# Fitting a helical minibinder to CopC

A binder for this site has to lay helices across a surface of mixed chemistry. Greasy side chains on the target's strands and loops sit close to arginines and acids, so covering the former risks burying the latter without a partner.

The target is copper resistance protein CopC, from a Gammaproteobacteria bacterium: MKSKSFLRFPAVLATLIVSLAAYAHTPLKTSSPAADSTVAQASAIEVEFNGPVRLVRLQVMQGEVEIPTEFSMNPEPVAAYRIDAPDIPAGKITVEWAAIGADGHTLTDTFSFTVDPNAAATAGN

The starting binder is a minibinder of 86 residues: NIFFEMLYRFERRRRRPTRRDFLRLFKRFRELFRELIERSGGDARYITPYSYLELAIDDIENRRPSPRLKEQYFRGVRYLVEEIFQ

The predicted pose of the binder on its target:
Amino acid sequence: MKSKSFLRFPAVLATLIVSLAAYAHTPLKTSSPAADSTVAQASAIEVEFNGPVRLVRLQVMQGEVEIPTEFSMNPEPVAAYRIDAPDIPAGKITVEWAAIGADGHTLTDTFSFTVDPNAAATAGN
Amino acid sequence: NIFFEMLYRFERRRRRPTRRDFLRLFKRFRELFRELIERSGGDARYITPYSYLELAIDDIENRRPSPRLKEQYFRGVRYLVEEIFQ
Repeated sequence: MKSKSFLRFPAVLATLIVSLAAYAHTPLKTSSPAADSTVAQASAIEVEFNGPVRLVRLQVMQGEVEIPTEFSMNPEPVAAYRIDAPDIPAGKITVEWAAIGADGHTLTDTFSFTVDPNAAATAGN
Repeated sequence: NIFFEMLYRFERRRRRPTRRDFLRLFKRFRELFRELIERSGGDARYITPYSYLELAIDDIENRRPSPRLKEQYFRGVRYLVEEIFQ
């Protein structure tokens, strides 16, 4: 019975490897505003990674329109960034970012949130 | 140095740079940083600009970014070159 149990492990491991690879390539640990959340207003984007990275691009978009931010490259890799963006409008907002890890690995992803002035205010804004 | 000379010539162009102009510049810089990495035995100073250039080249070739985003890539490249060589 032990050898037949071992035959099932390769399929489970392959599934976990695919999931881990996707996570390792793209995901943030957290953001503010949180992905897929609704907030009453937003004036900054905060992103936190699982370890130190160099954030090299952060863009705030509404559709095809780029919303101004105060993003600039930081001279040192860190795990957490706060980028001021005082002019984020109501509606669906997409954040597009890129970072480079200490090993030179590039991470890119997007996340979205909604600004609705009629929503309850959150601390994570 | 050669990075600053190429940046200066690119900035003083009479006409707005094309997609091909950005690719040519960034590919040349990527090759120069690759050589620096090899000759230095993997000096970390050169890895970040190399990876940034790979990101920019891939984006330009495959995603066709707006003119403003291409200009932002150029400013990012200049920032990284200045960080290393100033």

Every structure here is computed, and each outcome is deduced from how a model rates the interface, with nothing measured. Each candidate makes one replacement in the parent, the best design so far. The replaced residues lie on binder helix 3 (positions 47 to 55) or helix 4 (positions 69 to 83).

## Around target Met73 and Ile100

How would you characterise the impact of phenylalanine in place of Gly76 on the bound state?

Prediction: The bound state is greatly destabilised. The glycine only grazes target Met73, and with phenylalanine the model cannot place the binder reliably. What looks like a gap to fill may be the clearance that lets helix 4 approach.

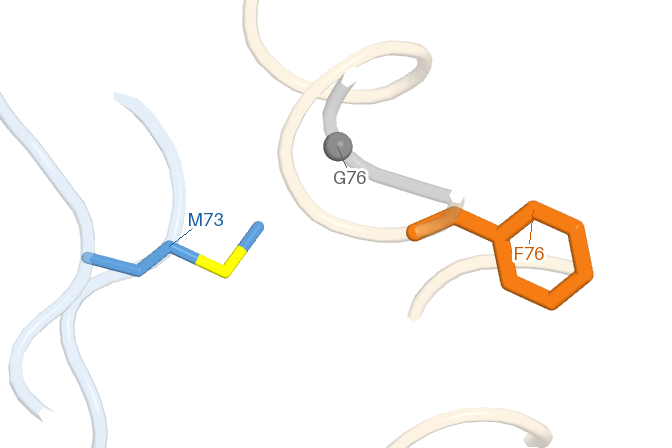
Phenylalanine in place of Gly76 near target Met73, laid onto the parent's pose, with the old side chain gray, the new one orange and target residues blue. Here and below, any dashes link polar atoms that lie close in one sampled model; some don't hold up in repeat predictions, and the text doesn't count them.

Is asparagine in place of Ser51 likely to make the binder stickier toward the target?

Prediction: No, likely about the same. Serine rests against target Ile100 and hydrogen bonds to the backbone of target Gly104. Asparagine keeps that bond but leaves Ile100, which binder Tyr52 now touches. With other contacts also shifting, the trade appears even, and the parent stays.

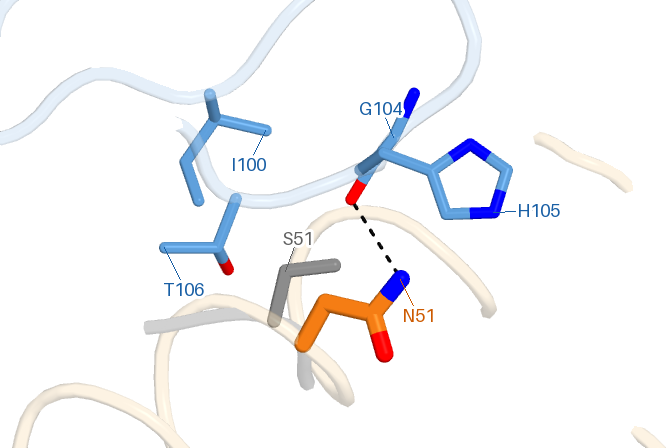
Asparagine in place of Ser51, with target Ile100 and Gly104.

Assuming a variant with methionine in place of Leu80 were built, would it beat the parent at binding?

Prediction: Probably not; it would fall short. Leucine nestles against target Met73, while the variant has no dependable pose. Methionine is also greasy, but its flexible chain may make a less definite fit.

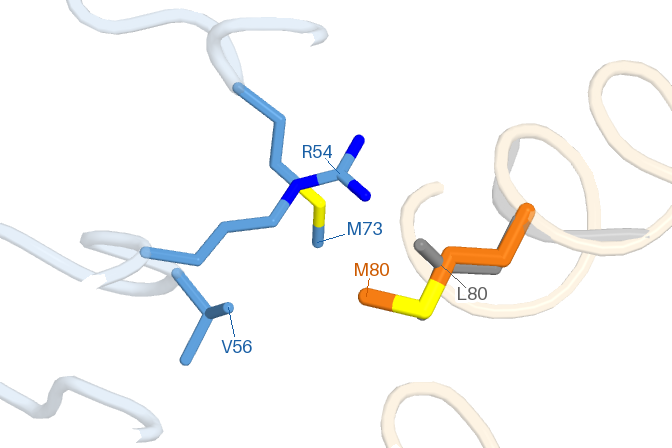
Methionine in place of Leu80, laid onto the parent's pose, with target Arg54, Val56 and Met73.

What does serine in place of Leu80 do to the bound state?

Prediction: The bound state is strongly destabilised. No trustworthy arrangement emerges. Small, polar serine presumably cannot supply the hydrocarbon surface that leucine offers target Met73.

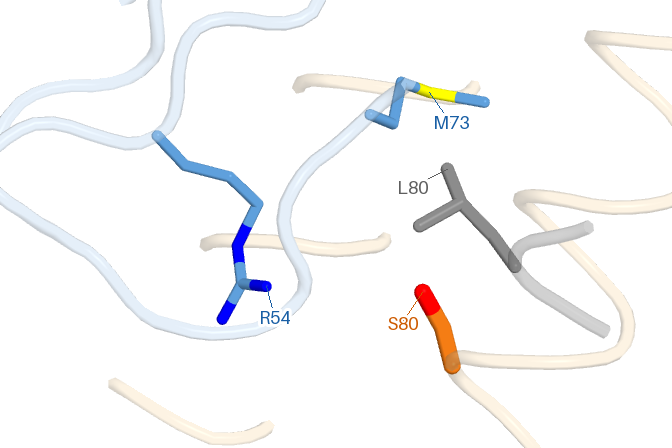
Serine in place of Leu80, with target Arg54 and Met73.

## Over the target's strands

Would phenylalanine in place of Leu55 make the binder stickier?

Prediction: No, likely much less sticky. Leucine lies over target Ala98, and the variant's placement is uncertain. A small alanine leaves a hollow for a partner to fill, but a rigid ring may be too bulky for this one.

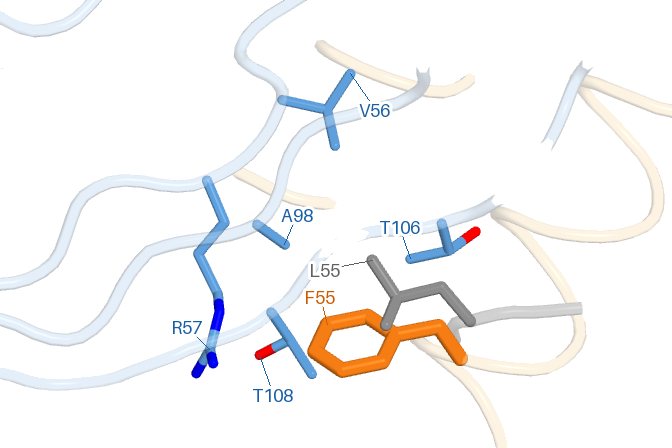
Phenylalanine in place of Leu55, with target Val56, Ala98 and Thr106.

Would a binder with glycine in place of Ser51 outperform the parent?

Prediction: Probably not; it would fall far short. Glycine has no side chain to meet target Ile100 or Gly104, and the model settles on no clear complex. Since asparagine is tolerated, the bond to Gly104 may be what matters, although glycine can also loosen a helix.

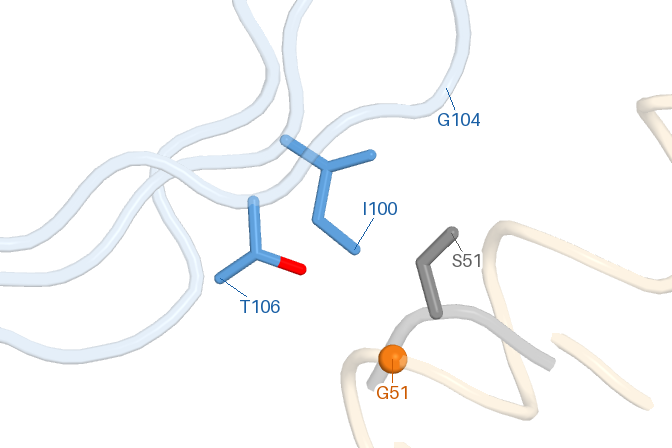
Glycine in place of Ser51, with target Ile100, Gly104 and Thr106.

How does histidine in place of Leu69 affect the bound state?

Prediction: The bound state is destabilised. Leucine leans on target Gln59, whereas histidine leaves the docking in doubt. Even a polar target residue has a carbon stem, which leucine may cover better than a polar ring does.

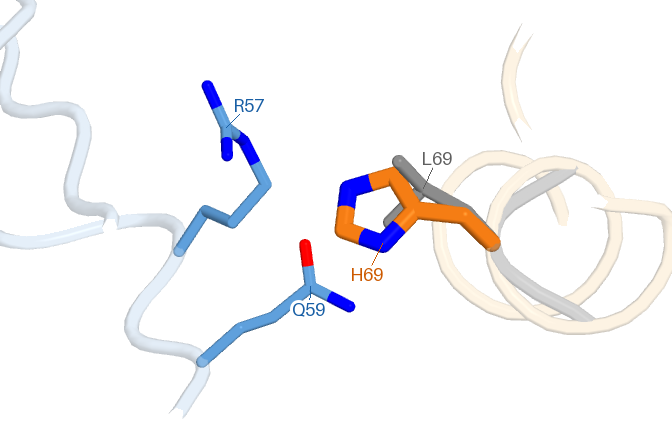
Histidine in place of Leu69, laid onto the parent's pose, with target Arg57 and Gln59.

Is phenylalanine in place of Tyr73 likely to tighten the binder's hold?

Prediction: No, the hold is likely much weaker. The binder's tyrosine hydrogen bonds to target Arg57, and the variant finds no convincing pose. Only the hydroxyl is removed, which suggests that the ring needs a polar tip beside this arginine.

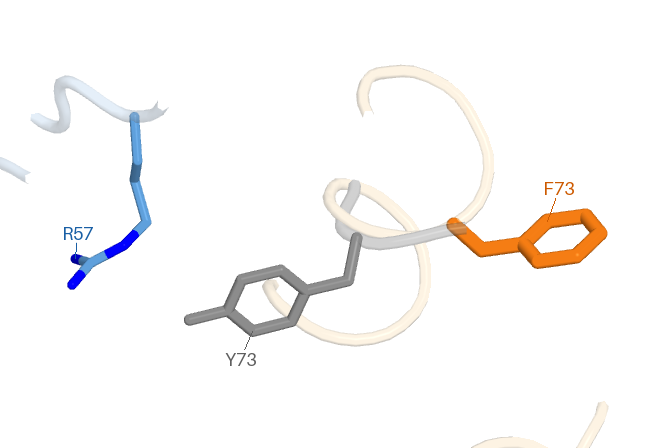
Phenylalanine in place of Tyr73, laid onto the parent's pose, with target Arg57.

## Along the target's loops

If a variant with valine in place of Leu80 were made, would it bind better than the parent?

Prediction: Probably not; it would trail far behind. The model loses confidence in the complex. Valine is hydrophobic but shorter, and may not reach target Met73 as leucine does.

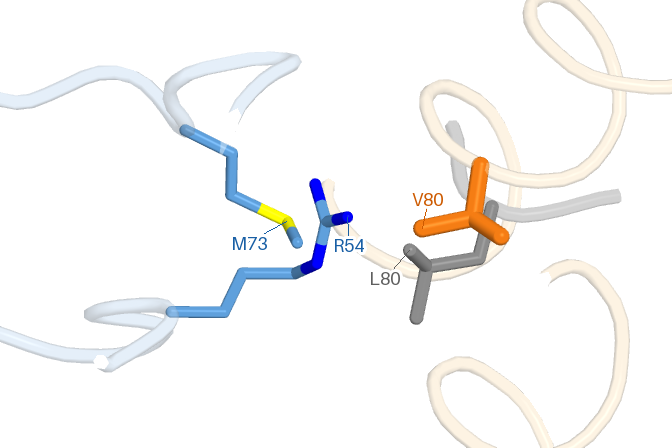
Valine in place of Leu80, with target Arg54 and Met73.

What is the impact of isoleucine in place of Leu80 on the bound state?

Prediction: The bound state is greatly destabilised. Leucine's fit against target Met73 again gives way to an uncertain placement. The two residues have the same atoms, so shape is the likely cause: isoleucine, like valine, branches next to the backbone, which alters its reach and suits a helix less well.

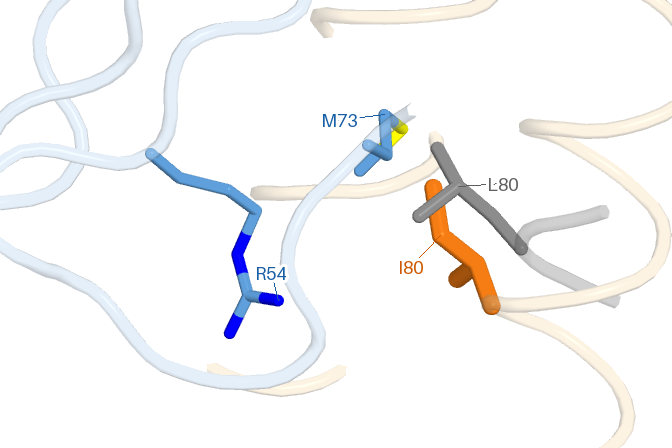
Isoleucine in place of Leu80, with target Arg54 and Met73.

Is leucine in place of Ile47 likely to make the binder stickier?

Prediction: Yes, likely stickier. Isoleucine brushes target Asp103 and Gly104, and leucine only brushes Asp103, so local contacts do not explain the gain. Elsewhere, binder Tyr52 meets target Ile100, and binder Asp59 and Arg63 settle against target Arg57. Leucine may help helix 3 seat itself. This candidate becomes the parent.

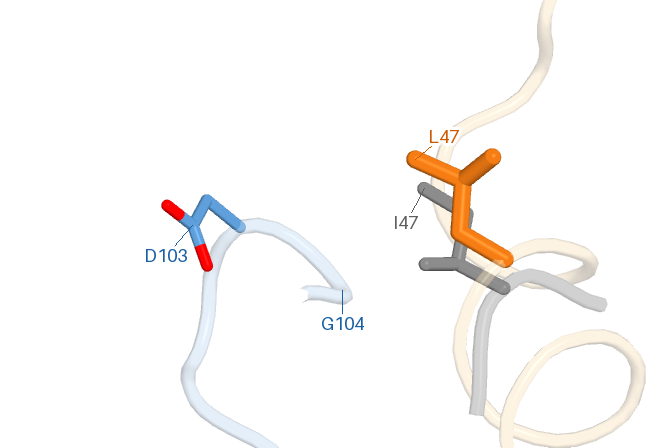
Leucine in place of Ile47, with target Asp103 and Gly104.

Would a variant with methionine in place of Tyr52 beat this parent at binding?

Prediction: Probably not; it would fall far short. Tyrosine spans target Val56, Met73 and Ile100, and methionine yields no reliable pose. A slender chain probably cannot cover that patch as a broad ring does.

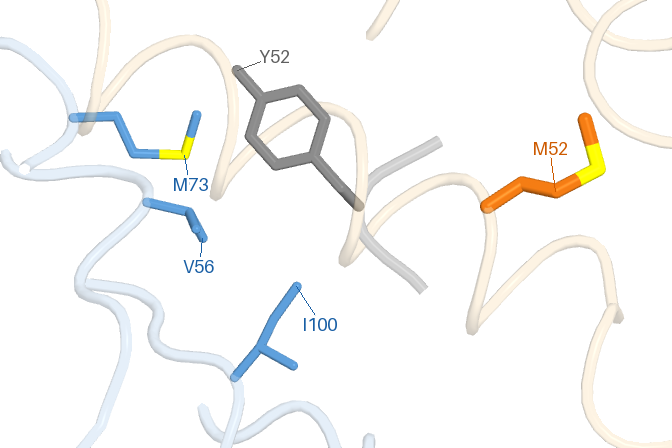
Methionine in place of Tyr52, laid onto the parent's pose, with target Val56, Met73 and Ile100.

How does the bound state respond to asparagine in place of Gln72?

Prediction: It is strongly destabilised. Glutamine only skims target Phe71, yet shortening it by one carbon leaves the binder's position unresolved. So light a contact hardly explains the loss; asparagine's poorer fit to helices may contribute.

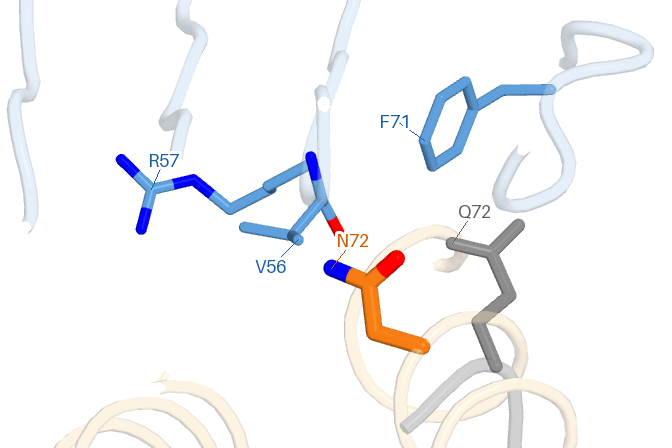
Asparagine in place of Gln72, laid onto the parent's pose, with target Val56, Arg57 and Phe71.

Would threonine in place of Leu80 make the binder stickier?

Prediction: No, likely far less sticky. Threonine keeps no lasting contact with target Met73 or any other target residue, and the binder shifts. Its Leu55 picks up target Ile100, but its Asp59 loses a salt bridge to target Arg57 and its Arg64 leaves target Met61. A short, branched side chain again seems unable to hold this spot.

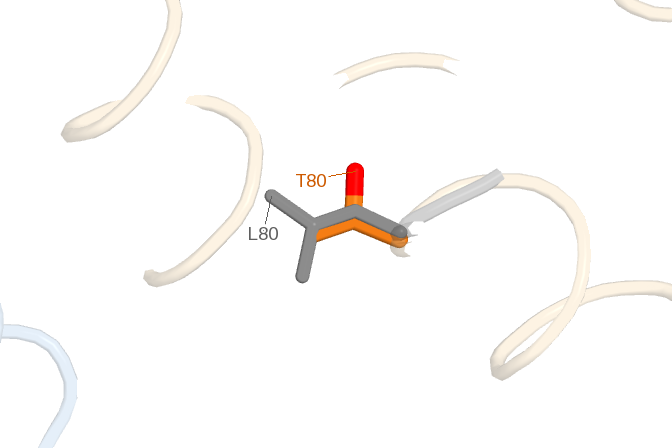
Threonine in place of Leu80, with the old binder laid onto the new pose and no target residue near enough to draw.

## Near target Arg54 and Pro75

Assuming a variant with glutamine in place of Glu83 were built, would it outbind the parent?

Prediction: Probably not; it would lag well behind. Glutamate forms a salt bridge with target Arg54, while glutamine merely grazes target Pro75. Binder Tyr73 regains a hydrogen bond to target Arg57, but binder Asp59 and Arg63 lose contacts. The two side chains are nearly the same shape, so the missing charge is the likely cause.

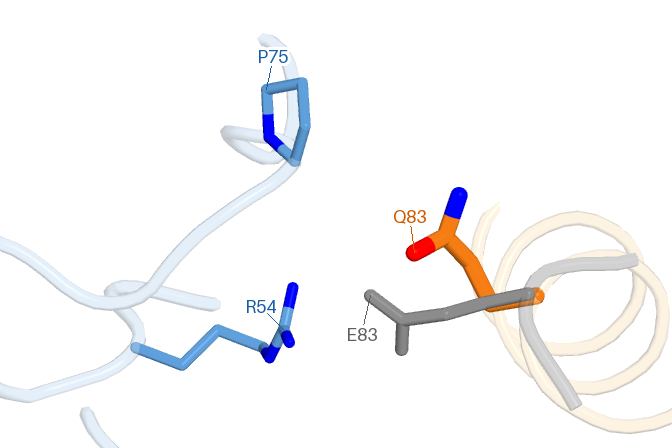
Glutamine in place of Glu83, with target Arg54 and Pro75.

How would you characterise the impact of glutamine in place of Tyr79 on the bound state?

Prediction: The bound state is stabilised. Tyrosine lies against target Met73 and Pro75 and hydrogen bonds to the Pro75 backbone. Glutamine stays against Met73 and bonds to that residue's backbone instead. Binder Leu47 now presses on target Asp103, and binder Tyr73 both touches and bonds to target Arg57, although binder Asp59 and Arg63 give up contacts. The slimmer side chain may let helix 4 sit more comfortably. This candidate becomes the parent, keeping Leu47.

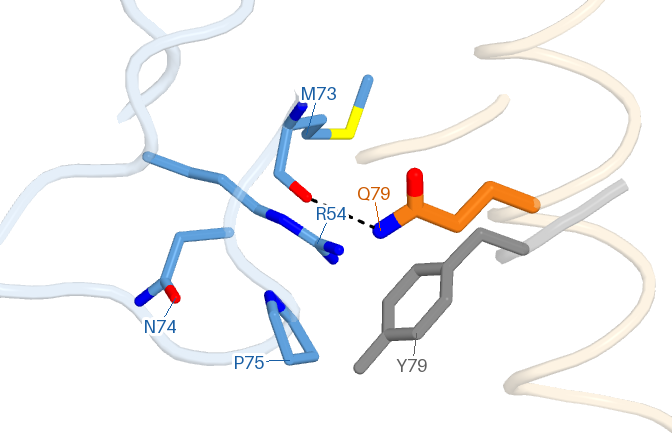
Glutamine in place of Tyr79, with target Met73, Asn74 and Pro75.

## The face of helix 3

Is isoleucine in place of Leu55 likely to make the binder stickier?

Prediction: No, likely less sticky. Leucine sits on target Ala98, and isoleucine adds target Val56, Ile100 and Thr106. However, binder Leu47 eases off target Asp103 and binder Tyr73 stops resting on target Arg57. Like phenylalanine, isoleucine may be the wrong shape here, so touching more residues need not mean fitting better.

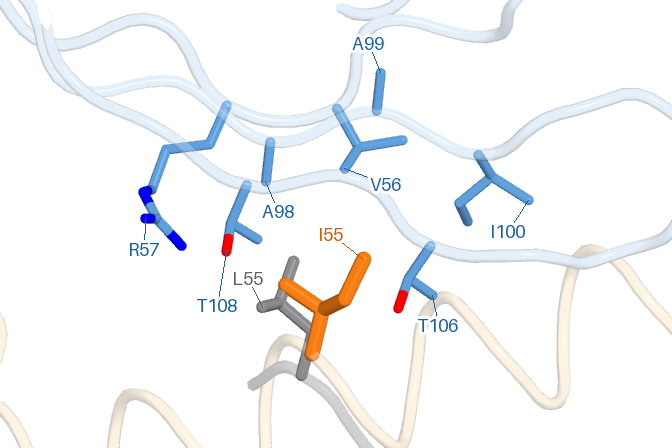
Isoleucine in place of Leu55, with target Val56, Ala98, Ile100 and Thr106.

Would a variant with lysine in place of Tyr52 beat the parent at binding?

Prediction: Probably not; it would fall far short. The ring's cover of target Val56, Met73 and Ile100 is gone, and no credible pose forms. Lysine brings a charge to a greasy patch, but neutral methionine also fares badly, so losing the ring may be reason enough.

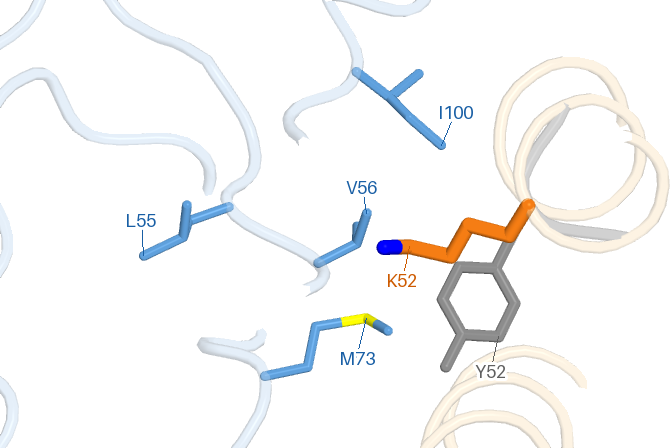
Lysine in place of Tyr52, laid onto the parent's pose, with target Val56, Met73 and Ile100.

## The whole interface

The best design carries leucine in place of Ile47 and glutamine in place of Tyr79. Its interface is modelled with confidence, and it is predicted to bind far better than the starting design.

Its sequence is: NIFFEMLYRFERRRRRPTRRDFLRLFKRFRELFRELIERSGGDARYLTPYSYLELAIDDIENRRPSPRLKEQYFRGVRQLVEEIFQ

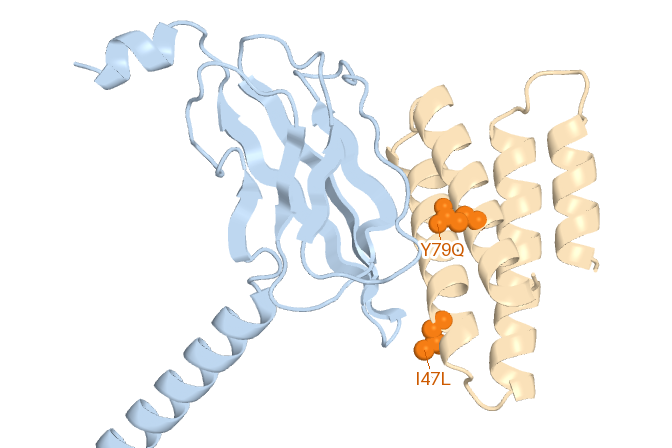
The final complex, with the target pale blue, the binder pale orange and the side chains that differ from the start as orange spheres.

The predictions favor a closely fitted hydrophobic centre on this target. That means an aromatic ring at binder position 52 across target Val56, Met73 and Ile100, leucine at 55 over target Ala98, and leucine at 80 against Met73, with glycine at 76 apparently leaving room. Toward the edges, they favor leucine at 47 by target Asp103, leucine at 69 by target Gln59, and glutamine at 72 by target Phe71.

Around that centre, the predictions favor well-matched polar partners: serine or asparagine at 51 for the backbone of target Gly104, glutamine at 79 for the backbone of target Met73, tyrosine at 73 for target Arg57, and a negative charge at 83 for target Arg54. Binder Asp59 and Arg63 also form modelled salt bridges with target Arg57 and Glu96, respectively, though neither position is varied here.

They argue against rings at 55 or 76, flexible chains at 52, side chains that branch next to the backbone at 47, 55 or 80, and removing the polar groups at 51 and 73 or the charge at 83. On this surface, even a chemically similar replacement can carry a large predicted cost.